The target is a SAV-6107-like HEPN domain-containing protein from Corynebacterium.

Target sequence: MAKIISATTRFVGAGTAVDRGTRRADFILKARALLGQSRRHREAGEWELALETAYQAALRSAGARISGSAVSRRRRRPSGAWEQLRLVDESGERRAAEFEQYSRLRSRVASGLEPDVDHVIVNRIMAMAEEFLAEVELEAGWTTAAA

Starting minibinder sequence: MKKFTLIIIEAKKPVSEEELNKLVDGAIEILKKFDPEGNWTLEVKTGENGYPEIKIRVLESVLDDVLANTFDFATFNIMVDDGPFTIKVEPDNQ

All structures and binding changes described here are computational predictions, not experimental observations.

The first design makes the binder substitution Asp72→Gly, which is predicted to be severely damaging. Asp72, in the binder's second helix, hydrogen-bonds to target Tyr55 and Ser103, rests against Tyr55 and forms a salt bridge with Arg106. The variant cannot be placed reliably on the target, probably because glycine offers no carboxylate and favors helices poorly.

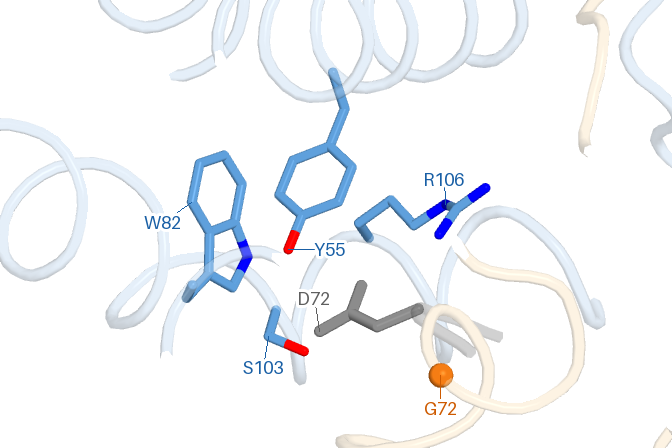
Asp72→Gly overlaid on the earlier pose near target Tyr55, Ser103 and Arg106, with the old side chain gray, the new residue orange and target residues blue. Each close-up shows one of several predicted models, with close polar atoms joined by dashes; the discussion ignores those that don't recur across predictions.

Ala68→Pro + Asp72→Ala + Phe76→His + Val89→Ile is predicted to be strongly deleterious and yields no dependable binding mode. Originally, Ala68 lies against target Ser103 and Arg104, Phe76 against Gly63 and Ala81, and Val89 against Leu113. Losing the Asp72 carboxylate and putting proline within the helix are plausible causes, but their effects cannot be separated.

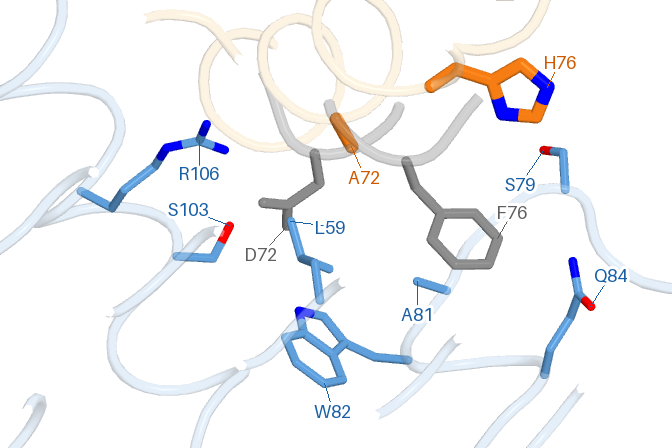
Phe76→His and Asp72→Ala overlaid on the earlier pose near target Ala81, Ser103 and Arg106.

With Asp64→Glu + Leu67→Asp + Ile87→Gly + Lys88→Glu, predicted binding is greatly reduced, and the complex is again uncertain. In the starting design, Asp64 pairs with target Arg108 and Leu67 contacts Ser107, while strand residues Ile87 and Lys88 just graze the region around Ser111. Removing the hydrophobic side chains at 67 and 87 may weaken both the interface and the binder's fold.

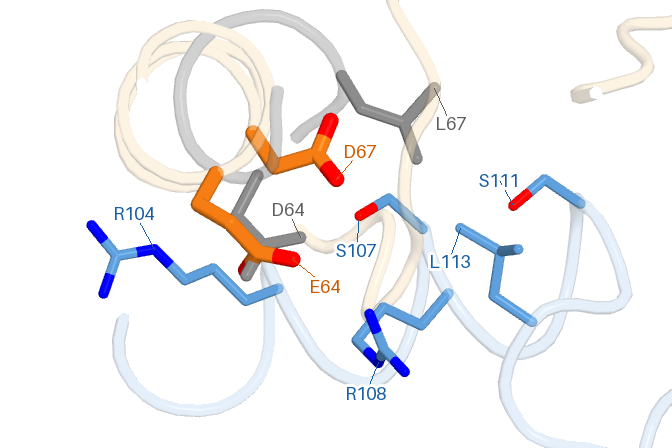
Asp64→Glu and Leu67→Asp overlaid on the earlier pose near target Arg104, Ser107 and Arg108.

Asn77→Asp + Ile78→Gly + Val80→Thr + Gly83→Asp is expected to hurt. The binder loses the hydrogen bond from Asn77 to the target's Ser79 backbone and the packing of Val80 against Phe27. Position 78 has no persistent contact either way. Loop residue Asp83 gains a hydrogen bond to target Gln56, which apparently does not compensate.

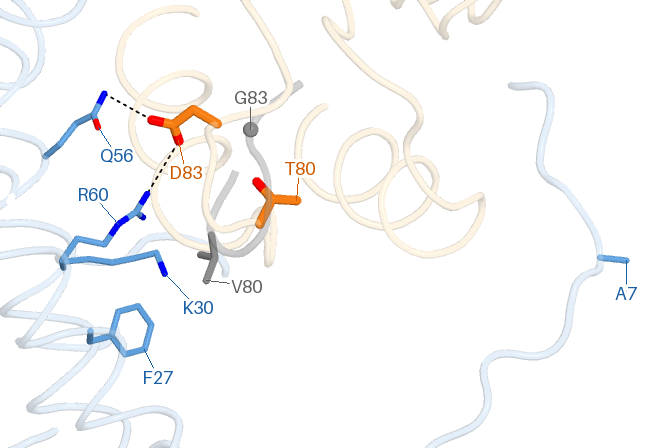
Val80→Thr and Gly83→Asp with target Phe27, Gln56 and Arg60.

Val80→Pro is predicted to be advantageous and is carried forward as the best design so far. Near the end of the second helix, valine's contact with target Phe27 gives way to a hydrogen bond between the proline backbone and target Arg60. The local backbone may be better placed to meet the arginine, although this exchange alone does not establish the cause.

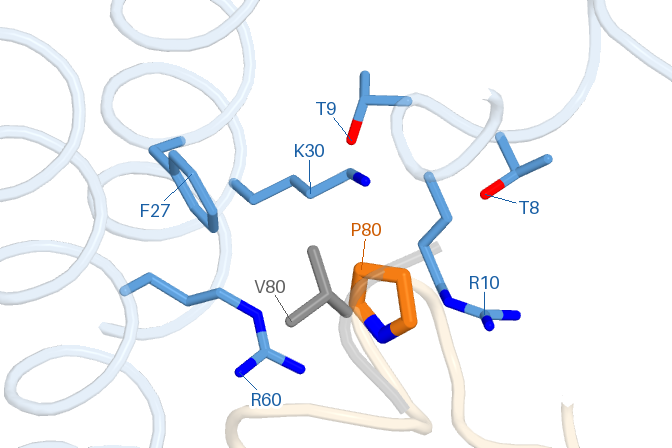
Val80→Pro with target Phe27, Lys30 and Arg60.

Adding Asp65→Tyr + Phe73→Gln + Thr75→Ser + Lys88→Phe gives a design predicted to bind far worse, with no trustworthy placement. It removes the Asp65 salt bridge to target Arg104 and the Phe73 ring that rests on Ser79. It also trims Thr75, which contacts target Gln56 and Leu59 and hydrogen-bonds to Arg60 and Arg106. No single substitution can be blamed.

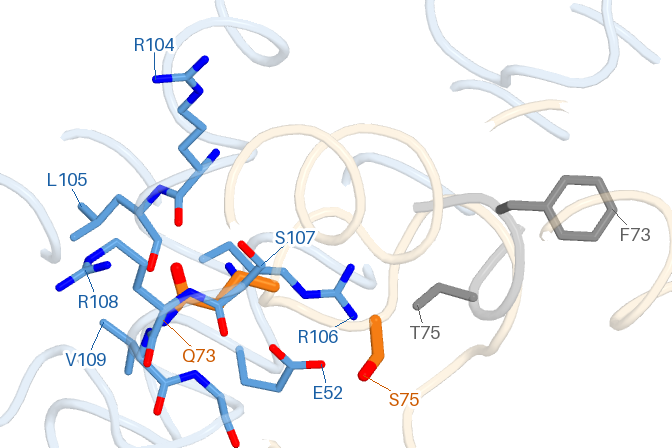
Thr75→Ser and Phe73→Gln overlaid on the earlier pose, with target Glu52, Arg104 and Arg106.

Ile78→Met is predicted to be neutral and is not retained. Neither side chain makes lasting contact with the target, which probably explains the tolerance. The binder shifts, bringing Thr75 against target Arg106, while Phe71 loses its backbone hydrogen bond to Arg106 and its contact with Ser111.

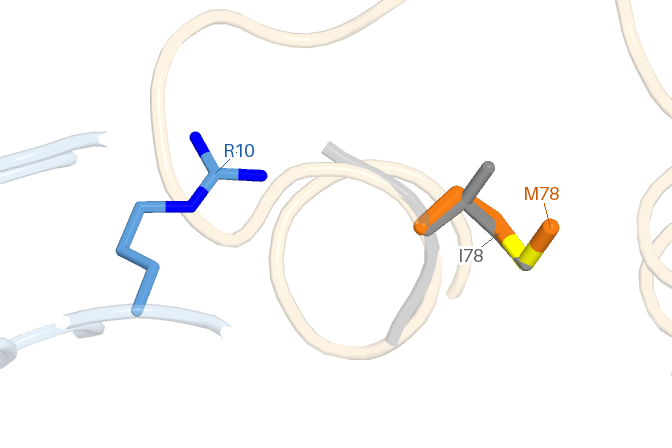
Ile78→Met with target Arg10.

Predicted binding is reduced by Phe76→Leu. In the best design so far, the ring lies against target Gly63, Ile66 and Ala81. Leucine keeps Ile66 and Ala81 but loses Gly63, and the binder moves, breaking the hydrogen bond from Asn77 to the target's Ser79 backbone. A flat ring probably covers the surface left open by glycine better than a branched chain does.

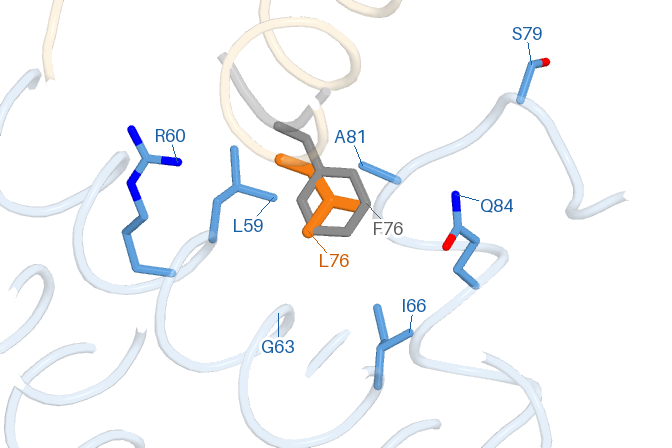
Phe76→Leu with target Gly63, Ile66 and Ala81.

Pro80→Trp is predicted to be tolerated, with no gain, so proline stays. Tryptophan only brushes target Arg60, and in the shifted complex neither position 80 nor binder Thr75 keeps its backbone hydrogen bond to that arginine. Neither those bonds nor proline's rigidity therefore seems essential, and the contacts leave the earlier gain over valine unexplained.

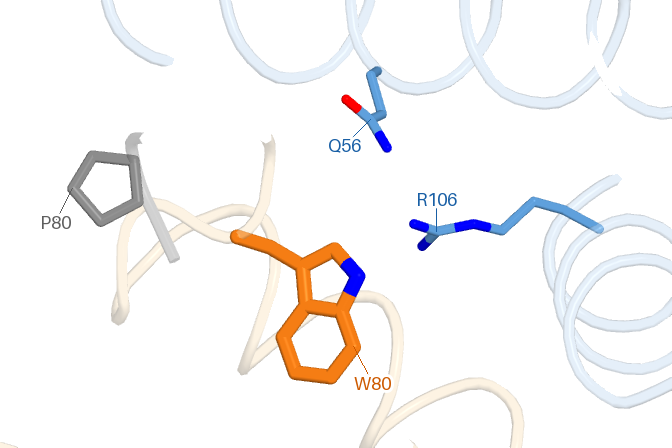
Pro80→Trp, with the old binder overlaid on the new pose and target Gln56 and Arg106 drawn.

Met79→Tyr leaves predicted binding essentially unchanged and is not adopted. Methionine's backbone hydrogen bond to target Arg60 is replaced by tyrosine packing against Gln56. Binder Thr75 moves from Gln56 to Arg106, Ile87 gains contact with Ala110, and Phe71 loosens its hold on the target. These exchanges appear to cancel.

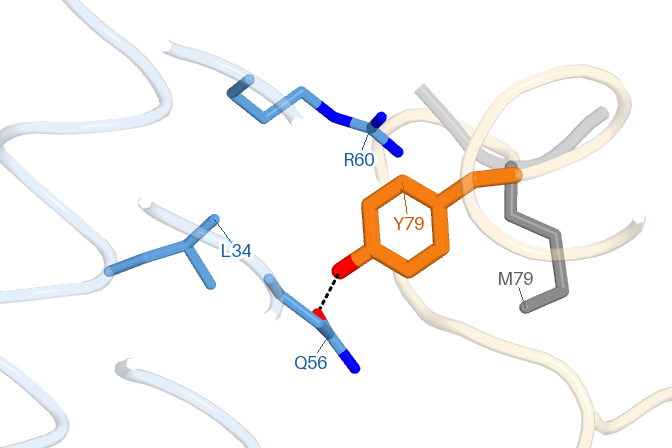
Met79→Tyr with target Leu34, Gln56 and Arg60.

Asp72→Tyr is expected to hurt greatly, and no reliable complex emerges. Tyrosine can form hydrogen bonds, but it lacks the charge to pair with target Arg106 and may be too bulky beside Tyr55 and Ser103. Together with the glycine result, this suggests that the site favors a carboxylate.

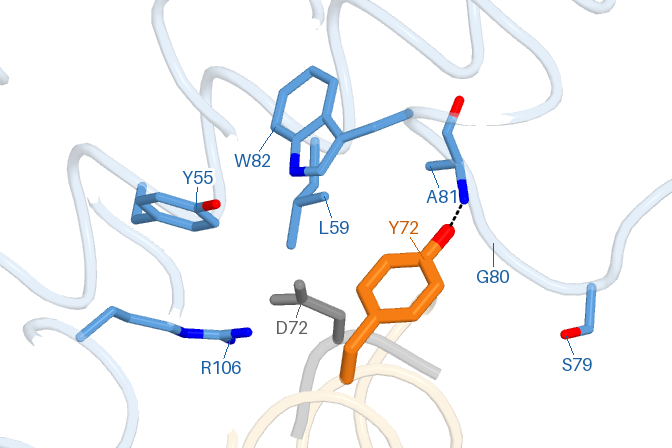
Asp72→Tyr overlaid on the earlier pose near target Tyr55, Trp82 and Arg106.

Phe76→Ile is predicted to be highly deleterious. Isoleucine contacts target Gly63 and Ala81 and picks up Phe27, but loses Ile66. As with leucine, the binder shifts and Asn77 loses its hydrogen bond to the target. Hydrophobicity alone appears insufficient, and isoleucine's branching next to the helical backbone may explain the larger penalty.

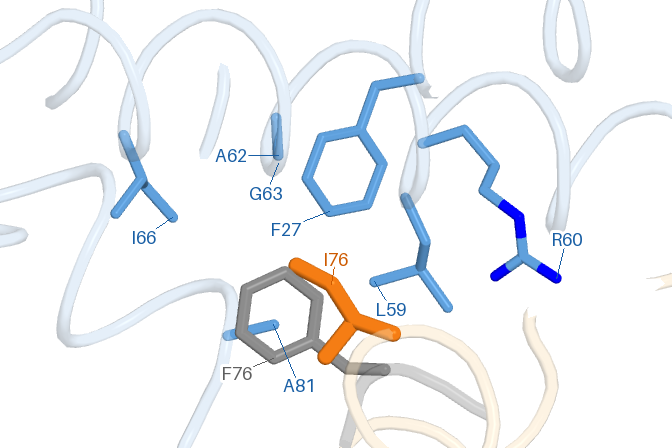
Phe76→Ile with target Phe27, Gly63, Ile66 and Ala81.

The design with Glu10→Asp + Glu19→Ile + Phe71→Gly + Gly83→Ile is predicted to bind worse. Phe71 spreads across target Arg106, Ser107, Ala110 and Ser111, whereas glycine makes only marginal contact with Arg106, and the binder shifts. Positions 10 and 19 have little or no target contact, and Ile83 gains packing against target Gln56. The missing ring is the likeliest cause, although it is not tested alone.

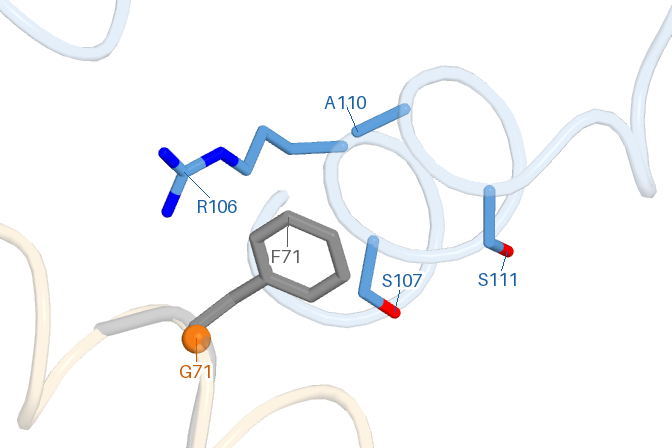
Phe71→Gly with target Arg106, Ser107, Ala110 and Ser111.

Asp72→Glu is predicted to be beneficial and becomes the best design so far. The longer side chain keeps the hydrogen bond to target Ser103 and reaches Trp82, giving up Tyr55 and the Arg106 salt bridge. As the binder resettles, Leu67 meets target Ser111, Phe71 meets Glu52 and Phe76 meets Leu59, while Ala68 draws away from Ser103 and Arg104. The carboxylate thus seems able to use different partners, and the gain may partly reflect the new packing.

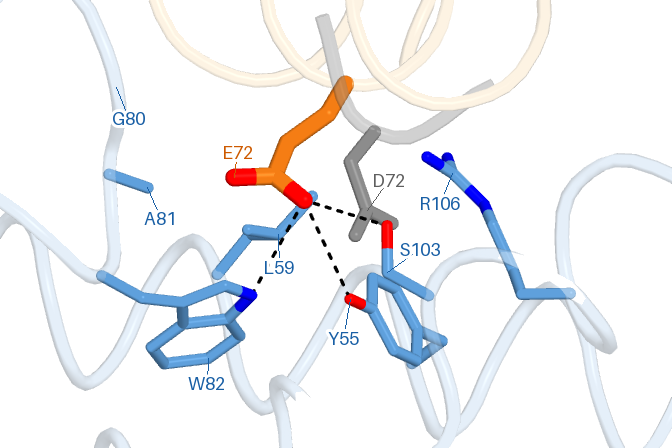
Asp72→Glu with target Tyr55, Trp82, Ser103 and Arg106.

Glu18→Asp + Asp65→Glu + Glu72→Leu + Phe76→Tyr is predicted to be very damaging. Leu72 lies against target Leu59 and Trp82 but cannot make glutamate's hydrogen bonds, and Tyr76 keeps Gly63 and Ala81 but loses Leu59. Glu65 preserves the salt bridge to target Arg104, and position 18 stays out of contact. Loss of the carboxylate at 72 fits the earlier results, though tyrosine's hydroxyl may also contribute.

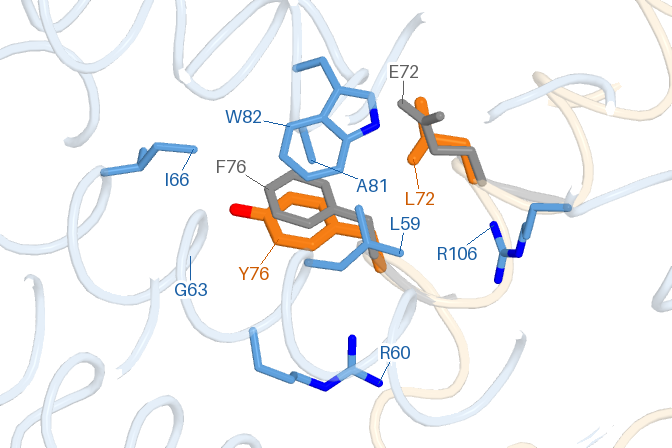
Phe76→Tyr and Glu72→Leu with target Leu59, Gly63, Ala81 and Trp82.

Asn77→Asp on its own is expected to hurt. Its hydrogen bond moves from the backbone of target Ser79 to that of Gly80, and binder Glu72 loses its bond to Trp82. Asparagine's amide can donate a hydrogen bond and aspartate cannot, which may make asparagine the better match for this target loop.

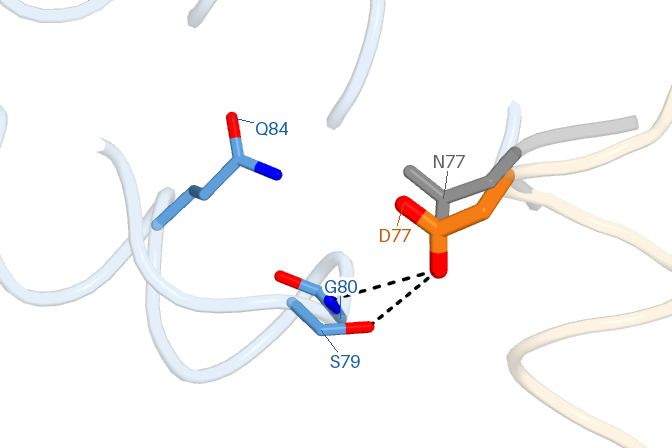
Asn77→Asp with target Ser79, Gly80 and Gln84.

With Ala68→Ser + Glu72→Asp + Thr75→Ser + Asp82→Ala, predicted binding is improved, and the substitutions are kept. Ser68 rests on target Arg104, which alanine only skimmed, and Asp72 regains Tyr55 and the Arg106 salt bridge. Ser75 preserves threonine's hydrogen bonds to Arg60 and Arg106, while Ala82 gives up a faint contact with Gln56. Binder Pro80 now packs against target Phe27 and Arg60 and hydrogen-bonds through its backbone to Lys30, although Phe76 loses Leu59. The gain belongs to the combination, and suggests that the preferred acid at 72 depends on its neighbors.

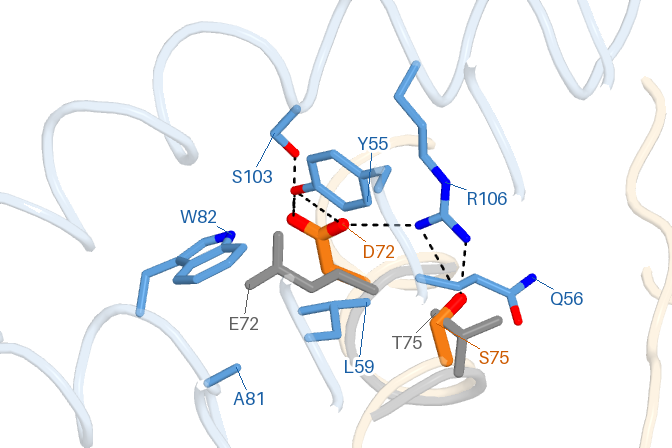
Glu72→Asp and Thr75→Ser with target Tyr55, Trp82, Ser103 and Arg106.

This last design is the best overall. It carries Ala68→Ser + Thr75→Ser + Val80→Pro + Asp82→Ala relative to the start and is predicted to bind far better, with a confidently modelled interface.

Final minibinder sequence: MKKFTLIIIEAKKPVSEEELNKLVDGAIEILKKFDPEGNWTLEVKTGENGYPEIKIRVLESVLDDVLSNTFDFASFNIMPDAGPFTIKVEPDNQ

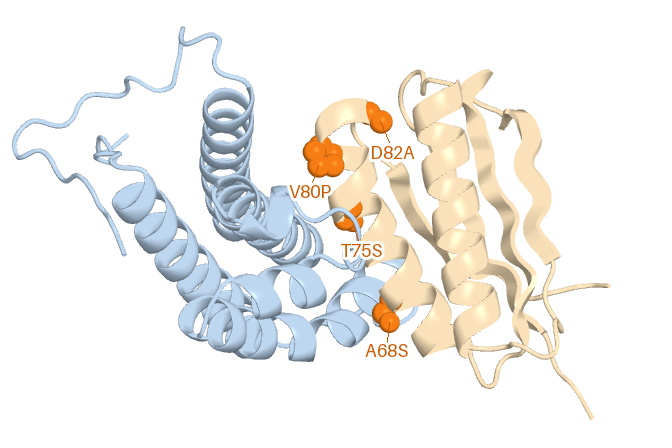
The final complex, with the target pale blue, the binder pale orange and side chains that differ from the start as orange spheres.

The predictions favor a binder whose second helix carries most of the interface. The clearest preferences are an aspartate or glutamate at 72, facing target Ser103 and its neighbors; phenylalanine at 76, over target Gly63, Ile66 and Ala81; and asparagine at 77, beside the target's Ser79 backbone. Position 80 fares better with proline than valine and also accepts tryptophan, while 78 and 79 tolerate the substitutions tried.

Less directly, the models support aromatic rings at 71 and 73, a small hydroxyl-bearing residue at 75, a small residue at 68, and acids at 64 and 65 to meet target Arg108 and Arg104. Hydrophobic residues at 67, 87 and 89 cover the target's Ser107 to Leu113 stretch. These positions are changed only in combinations, so their individual importance is less certain.

The predictions argue against uncharged residues at 72, branched aliphatic residues at 76 and aspartate at 77. More tentatively, they disfavor proline at 68 and stripping away the hydrophobic side chains at 67, 71, 73 and 87.